The binder covers a mostly helical surface of a helix-turn-helix family protein from Burkholderiaceae, where nonpolar side chains lie between arginines and adjoining loops. All structures and outcomes here come from computational prediction, not from measurement.

Target sequence: MSVLVRDFGAAVRRLREASGWSQEQLAEHAGLNRSYVGEIERGSAIASIVTLDKLARAFNVPIERLLSHPSDGLSLATRPHSAFADPASPL

Starting nanobody (VHH): EVQLVESGGGLVQAGGSLRLSCAASGSDISNNVVGWYRQAPGKQRVVVASIFLGDITKYSNSVKGRFTISRDNAKNTVYLQMNSLKPEDTAVYYCWLLVNLWSIYWGQGTQVTVSS

Predicted structure:
């Protein structure tokens, strides 16, 4: 599983949780299958450009912001430990 | 270096109000997703309120109508006005910033305790 696919899944999960949505609710808002949302968030599926567009519209964010994966600019920040934690390794 | 510093927590009686502040440095809060989460003892951290792009605010059902999230871009600060506080609101409140939708930053948290 590539770092990009894992990191994208984590970004989708963060946006969904910040929206106060379950995976089912995200699937409804985006017009996606619920299990597919789960696969995307876990990094088990590679989102197509069509899926990316649906997600961007559901979150009301520009699609280019979802495409702008940081290469080497990731910074570490103070985080509390919780079940709501980011992916195992910040990039 | 991005830093988030929360303030404004404390002990308050039920029905009271508190205003939390989160001062950000190292990155602008404008055009980024910012918000507040909380974690009660032994519970999962859950969203309280968020400001999305286009100044779209979102609230959990448990706080809607009682809490107001806002920000002052000139001061690079996000606020949470908490009114009509209940004992169920007792938690550590965390400020949260998502830079460019990919890089997440958290504050250290501020304790809010609501006595009955």
């Amino acid at each position: 599983m590539s770092v990009l696919v894992r990191d994208f899944g984590a970004a989708v999960r963060r946006l969904r949780e910040a929206s106060g949505w379950s995976q089912e609710q995200l699937a409804e808002h985006a017009g996606l299958n619920r299990s597919y949302v789960g696969e995307i968030e876990r990094g088990s599926a590679i989102a197509s450009i069509v899926t990316l567009d649906k997600l961007a519209r559901a979150f009301n964010v520009p699609i280019e912001r979802l495409l702008s994966h940081p290469s080497d600019g990731l910074s570490l920040a103070t985080r509390p430990h919780s079940a709501f934690a980011d992916p195992a390794s910040p990039l | 270096e991005v830093q988030l510093v929360e303030s404004g927590g404390g002990l308050v009686q039920a029905g009271g109000s508190l205003r939390l502040s989160c001062a950000a440095s190292g990155s602008d809060i404008s055009n980024n997703v910012v918000g507040w989460y909380r974690q009660a003892p032994g519970k999962q951290r859950v969203v309280v309120a968020s400001i999305f792009l286009g100044d779209i605010t979102k609230y959990s059902n448990s706080v809607k109508g009682r809490f107001t999230i806002s920000r002052d871009n000139a001061k690079n600060t996000v606020y949470l006005q908490m009114n009509s506080l209940k004992p169920e609101d007792t938690a550590v409140y965390y400020c949260w910033l998502l830079v460019n939708l990919w890089s997440i930053y958290w504050g250290q948290g501020t304790q809010v305790t609501v006595s009955s």

Numbering is sequential along each chain, and residues belong to the binder unless assigned to the target. Initially, CDR2 lies against target L15, A18, S19, N60 and V61, while CDR3 reaches from target D7 and R14 across to target L66 and P70. Each step mutates the baseline, the best design so far.

Step 1 combines I56L in CDR2 with L98Y in CDR3, and predicted binding is reduced. I56 originally touches target N60, and L98 target L15. The variant cannot be placed reliably. Tyrosine may be too bulky at 98, but the two mutations are not separated.

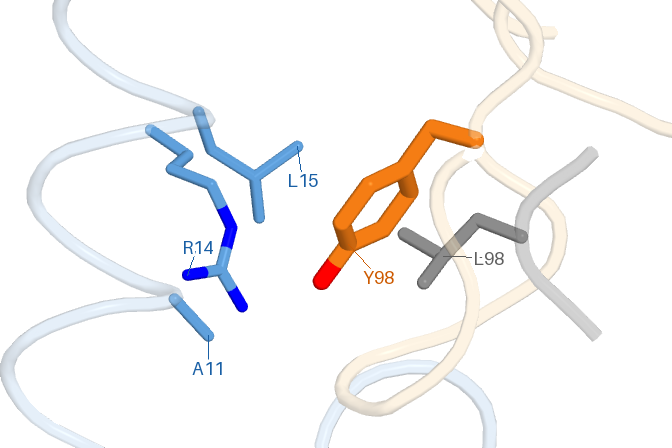
L98Y near target A11, R14 and L15, with the old side chain gray, the new one orange and target residues blue. Dashes in these pictures mark polar contacts in a single prediction; the text counts only contacts that most of the models share.

In step 2, I104L in CDR3 leaves predicted binding essentially unchanged. Although the pose shifts, both isomers rest against target R14, presumably offering similar nonpolar surface. The baseline keeps isoleucine.

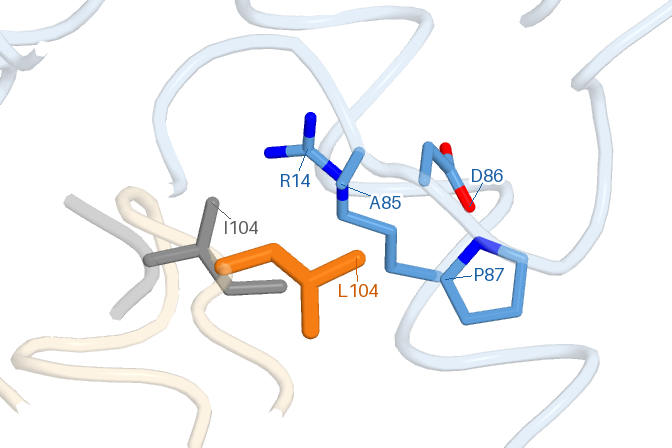
I104L beside target R14, A85, D86 and P87.

Step 3, Y105F in CDR3, is about level by the score and is not retained. The pose shifts, but neither ring touches the target consistently, so the hydroxyl appears dispensable.

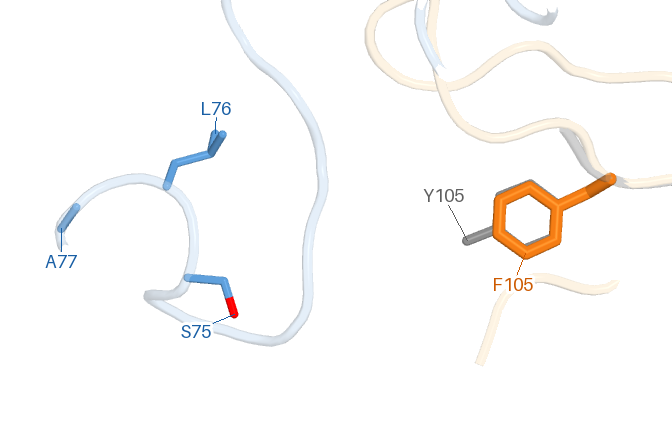
Y105F with target S75, L76 and A77.

With F52W in CDR2 and L101N in CDR3, step 4 gives a far poorer predicted binder. In the baseline, F52 covers target L15, A18 and S19, and L101 meets target V61, R65 and L66. No dependable pose emerges for the variant. A larger ring, a polar amide on a largely nonpolar patch, or both could be responsible.

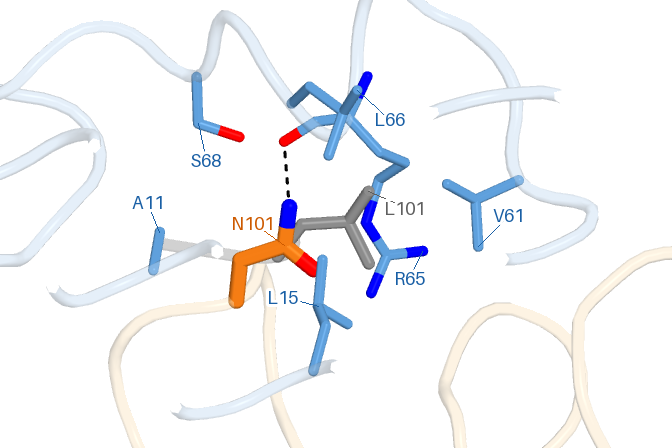
L101N among target L15, V61, R65 and L66.

Step 5 introduces I104P, and predicted affinity increases greatly. Proline lies against target R14 just as isoleucine does, so the contacts do not explain the gain. Its ring restricts the backbone and may hold CDR3 in a suitable shape. P104 enters the baseline.

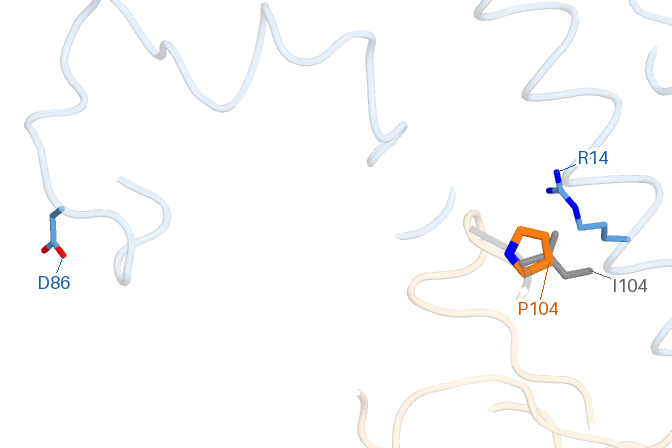
I104P beside target R14 and D86.

Step 6 pairs L101K with W102I in CDR3 and is far inferior by the score. W102 spans target D7, F8, A11, L66, S68, H69 and P70. It also hydrogen-bonds to the backbone of target R65 and, through its own backbone, to target R14. The variant has no reliable placement. Isoleucine probably cannot cover the indole's area, and lysine may be repelled by target R65, though neither effect is isolated.

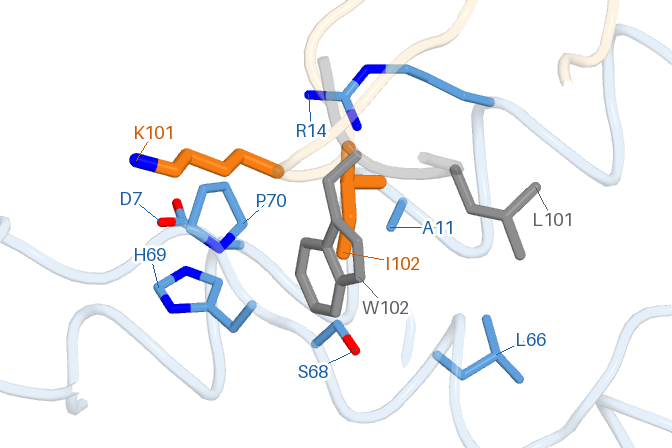
W102I and L101K, overlaid on the earlier pose, with target D7, R14, L66 and H69.

Predicted binding is sharply reduced in step 7, which makes L53Y in CDR2 and L101Q. Y53 extends leucine's contact with target V61 to target P62 and R65. Q101 keeps target R65 but trades target V61 and L66 for L15, and N32 in CDR1 loses its hydrogen bond to target R65. The wider reach at 53 may fail to offset a polar group at 101.

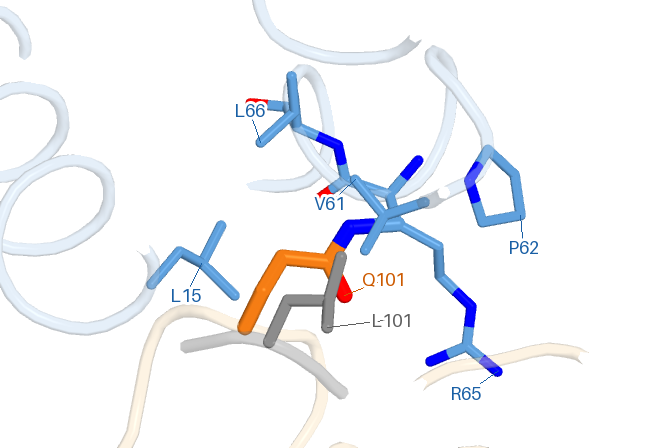
L101Q with target L15, V61, R65 and L66.

In step 8, L101P and P104L together make predicted affinity decrease steeply. In a shifted pose, P101 leaves target V61 and L66 for A11, L15 and a backbone hydrogen bond to target R14, while L104 adds target L91. F52 and L98 lose target L15, and I56 loses target N60. Removing the favorable P104 plausibly contributes, as may the rearranged interface.

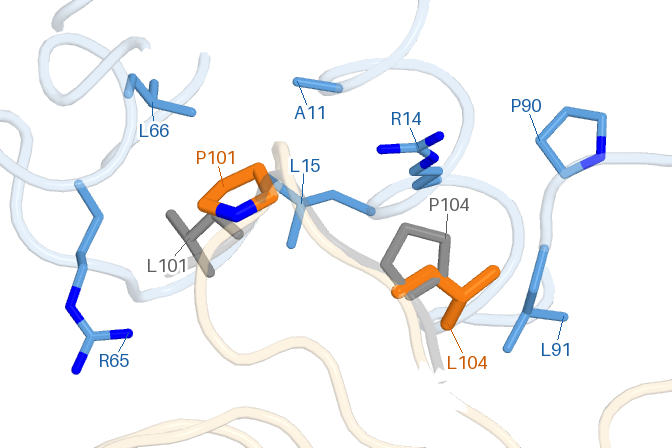
L101P and P104L near target A11, R14, L15 and L91, with the old binder superposed on the new pose.

Step 9 makes L53P alone, with no appreciable change in predicted binding. Proline preserves the contact with target V61, suggesting that leucine's length is unnecessary. The baseline stays as it is.

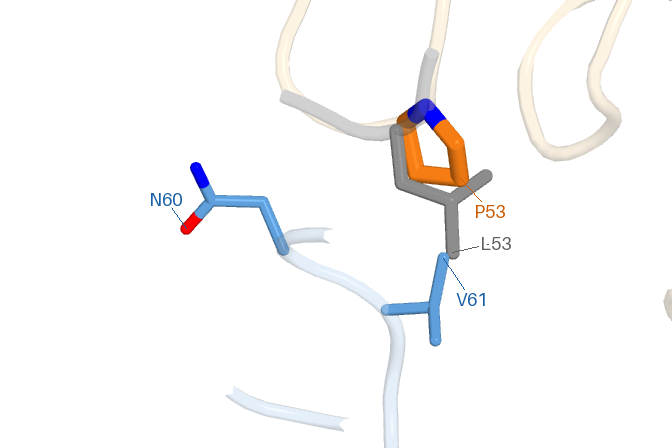
L53P beside target N60 and V61, with the old binder superposed on the new pose.

L101Y, in step 10, yields a much poorer predicted binder. Tyrosine still meets target V61 and R65 but not L66, and L53 parts from target V61. Although W102 gains a hydrogen bond to the backbone of target S68, a long, flat ring seems to fit this patch less well than branched leucine.

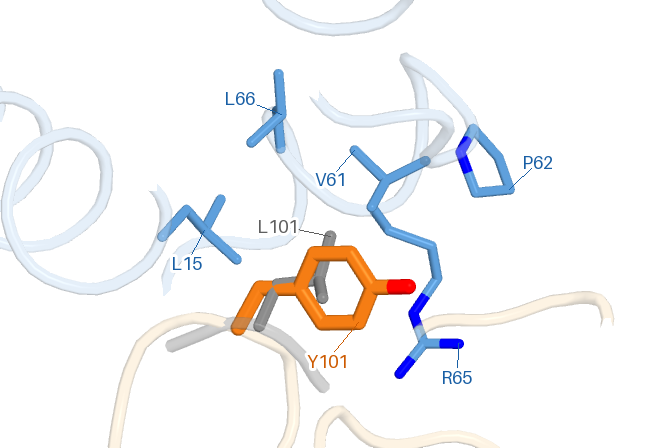
L101Y among target V61, P62, R65 and L66.

Step 11, K58L in CDR2, is markedly inferior by the score. Lysine both touches and hydrogen-bonds to target S19, whereas leucine only touches it. The loss of the donor, or of its positive charge, is the likely cost.

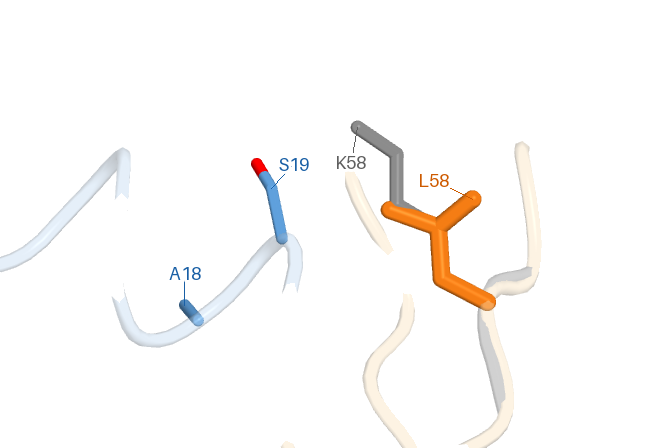
K58L near target A18 and S19, with the old binder superposed on the new pose.

With P104W in step 12, predicted affinity decreases greatly. Tryptophan keeps target R14 and adds P87 and L91 near the target's C terminus. This extra contact apparently cannot replace proline, consistent with backbone shape mattering more than bulk here.

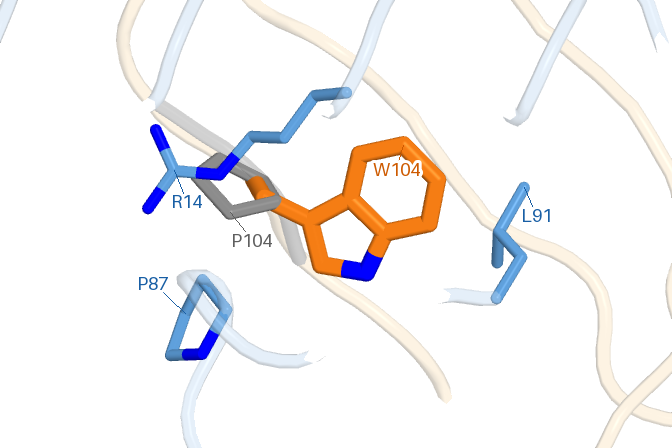
P104W with target R14, P87 and L91, the old binder overlaid on the new pose.

Step 13 makes W102L, and predicted binding is strongly reduced. Leucine retains target D7, H69 and P70 and the backbone bond to target R14. It gives up target F8, A11, L66 and S68, along with the hydrogen bond to the backbone of target R65. The site appears to need the indole's breadth and perhaps its NH donor.

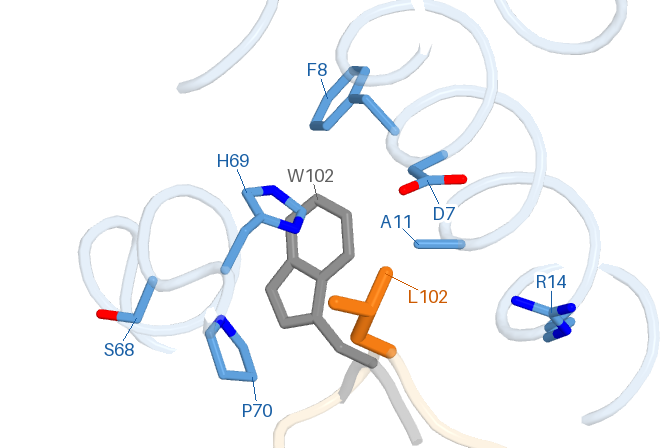
W102L among target D7, F8, A11, H69 and P70.

F52S, in step 14, produces a far poorer predicted binder. Without the phenyl ring over target L15, A18 and S19, the nanobody has no well-defined position. Small, polar serine probably leaves this helical surface uncovered.

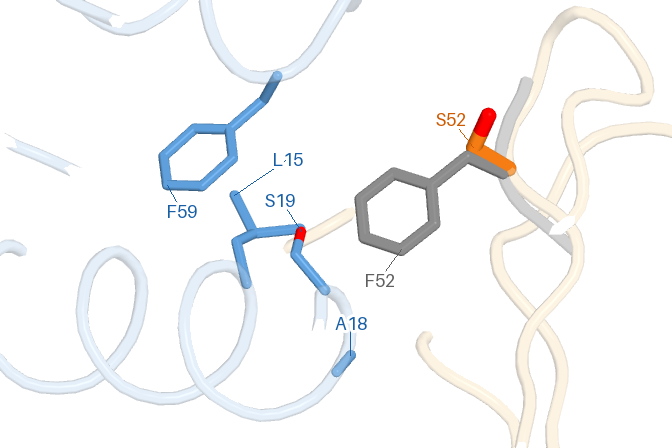
F52S, overlaid on the earlier pose, with target L15, A18, S19 and F59.

In step 15, L101A is inferior by the score. Alanine reaches only target R65, while F52 loses target L15, L53 loses target V61 and N32 loses its hydrogen bond. The penalty is smaller than for tyrosine, so underfilling this site may be easier to tolerate than crowding it.

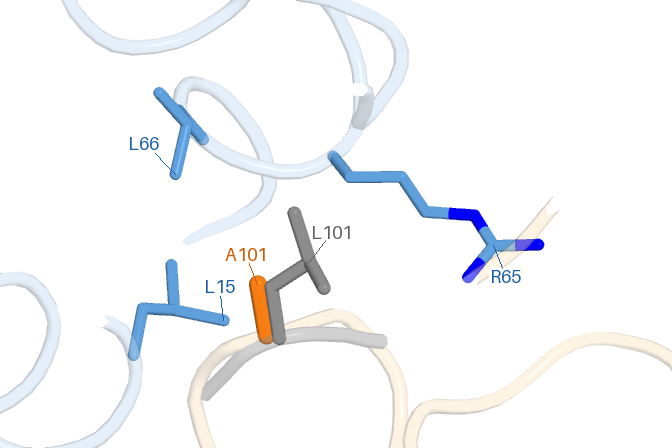
L101A near target L15, R65 and L66, with the old binder superposed on the new pose.

Step 16 joins L53P with K58R, and predicted binding is improved. R58 keeps the hydrogen bond to target S19, leans on target W21 and bonds to the backbone of target A58 and F59. P53 adds target P62 and a backbone hydrogen bond to target N60, while F52 now reaches target F59 and V61. Because L53P alone is neutral, arginine's branched array of donors probably contributes, though it may depend on the proline. Both mutations enter the baseline.

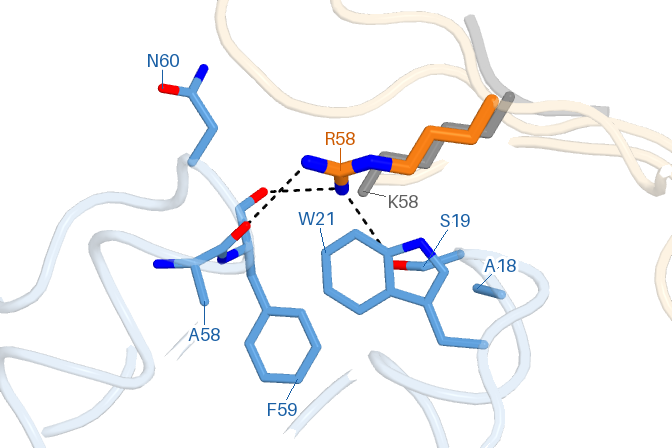
K58R with target S19, W21, A58 and F59.

In step 17, F52W accompanies L101V, and predicted affinity decreases. W52 has the same partners as phenylalanine, V101 adds target L15 to those of leucine, and P53 loses target P62. These small differences do not clearly explain the decline or assign it to either mutation.

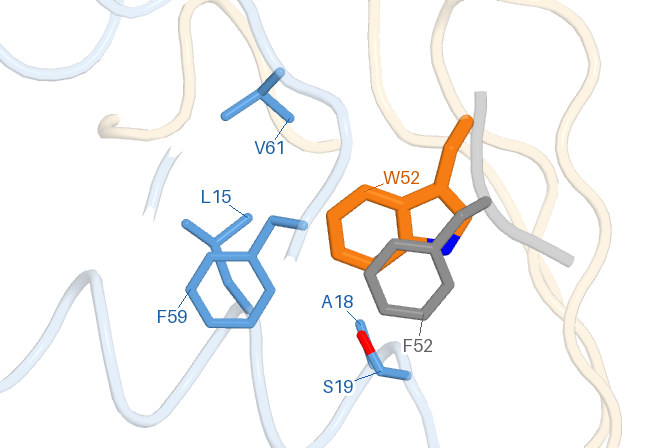
F52W against target L15, A18, S19, F59 and V61.

The best design is that of step 16, carrying L53P, K58R and I104P. It is a far better predicted binder than the start, and its interface is modelled with moderate confidence.

Final sequence: EVQLVESGGGLVQAGGSLRLSCAASGSDISNNVVGWYRQAPGKQRVVVASIFPGDITRYSNSVKGRFTISRDNAKNTVYLQMNSLKPEDTAVYYCWLLVNLWSPYWGQGTQVTVSS

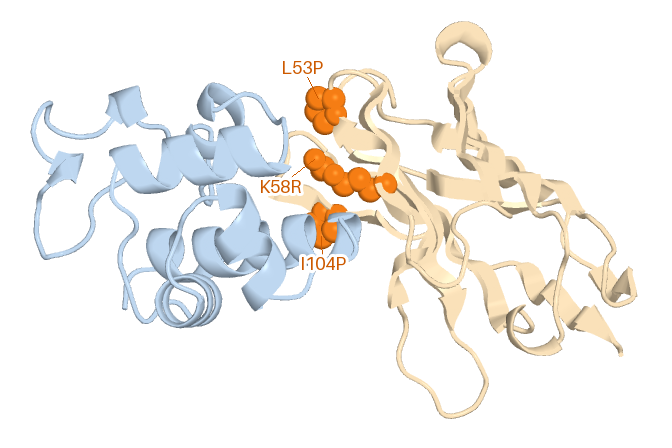
The final complex, with the target pale blue, the binder pale orange and the L53P, K58R and I104P side chains as orange spheres.

For this target, the predictions favor a nonpolar core with hydrogen bonds at its edges. The core consists of phenylalanine at 52 over target L15 and A18, leucine at 101 against target V61 and L66, and tryptophan at 102 bridging the target's first helix and the loop around its H69. Position 58 suits a long, positively charged donor facing target S19, preferably arginine accompanied by proline at 53. At 104, proline is favored over larger hydrophobic residues. The changes to avoid are shrinking the aromatics at 52 or 102, removing the donor at 58 and replacing leucine at 101, since every variant that does so, alone or in combination, is a poorer predicted binder.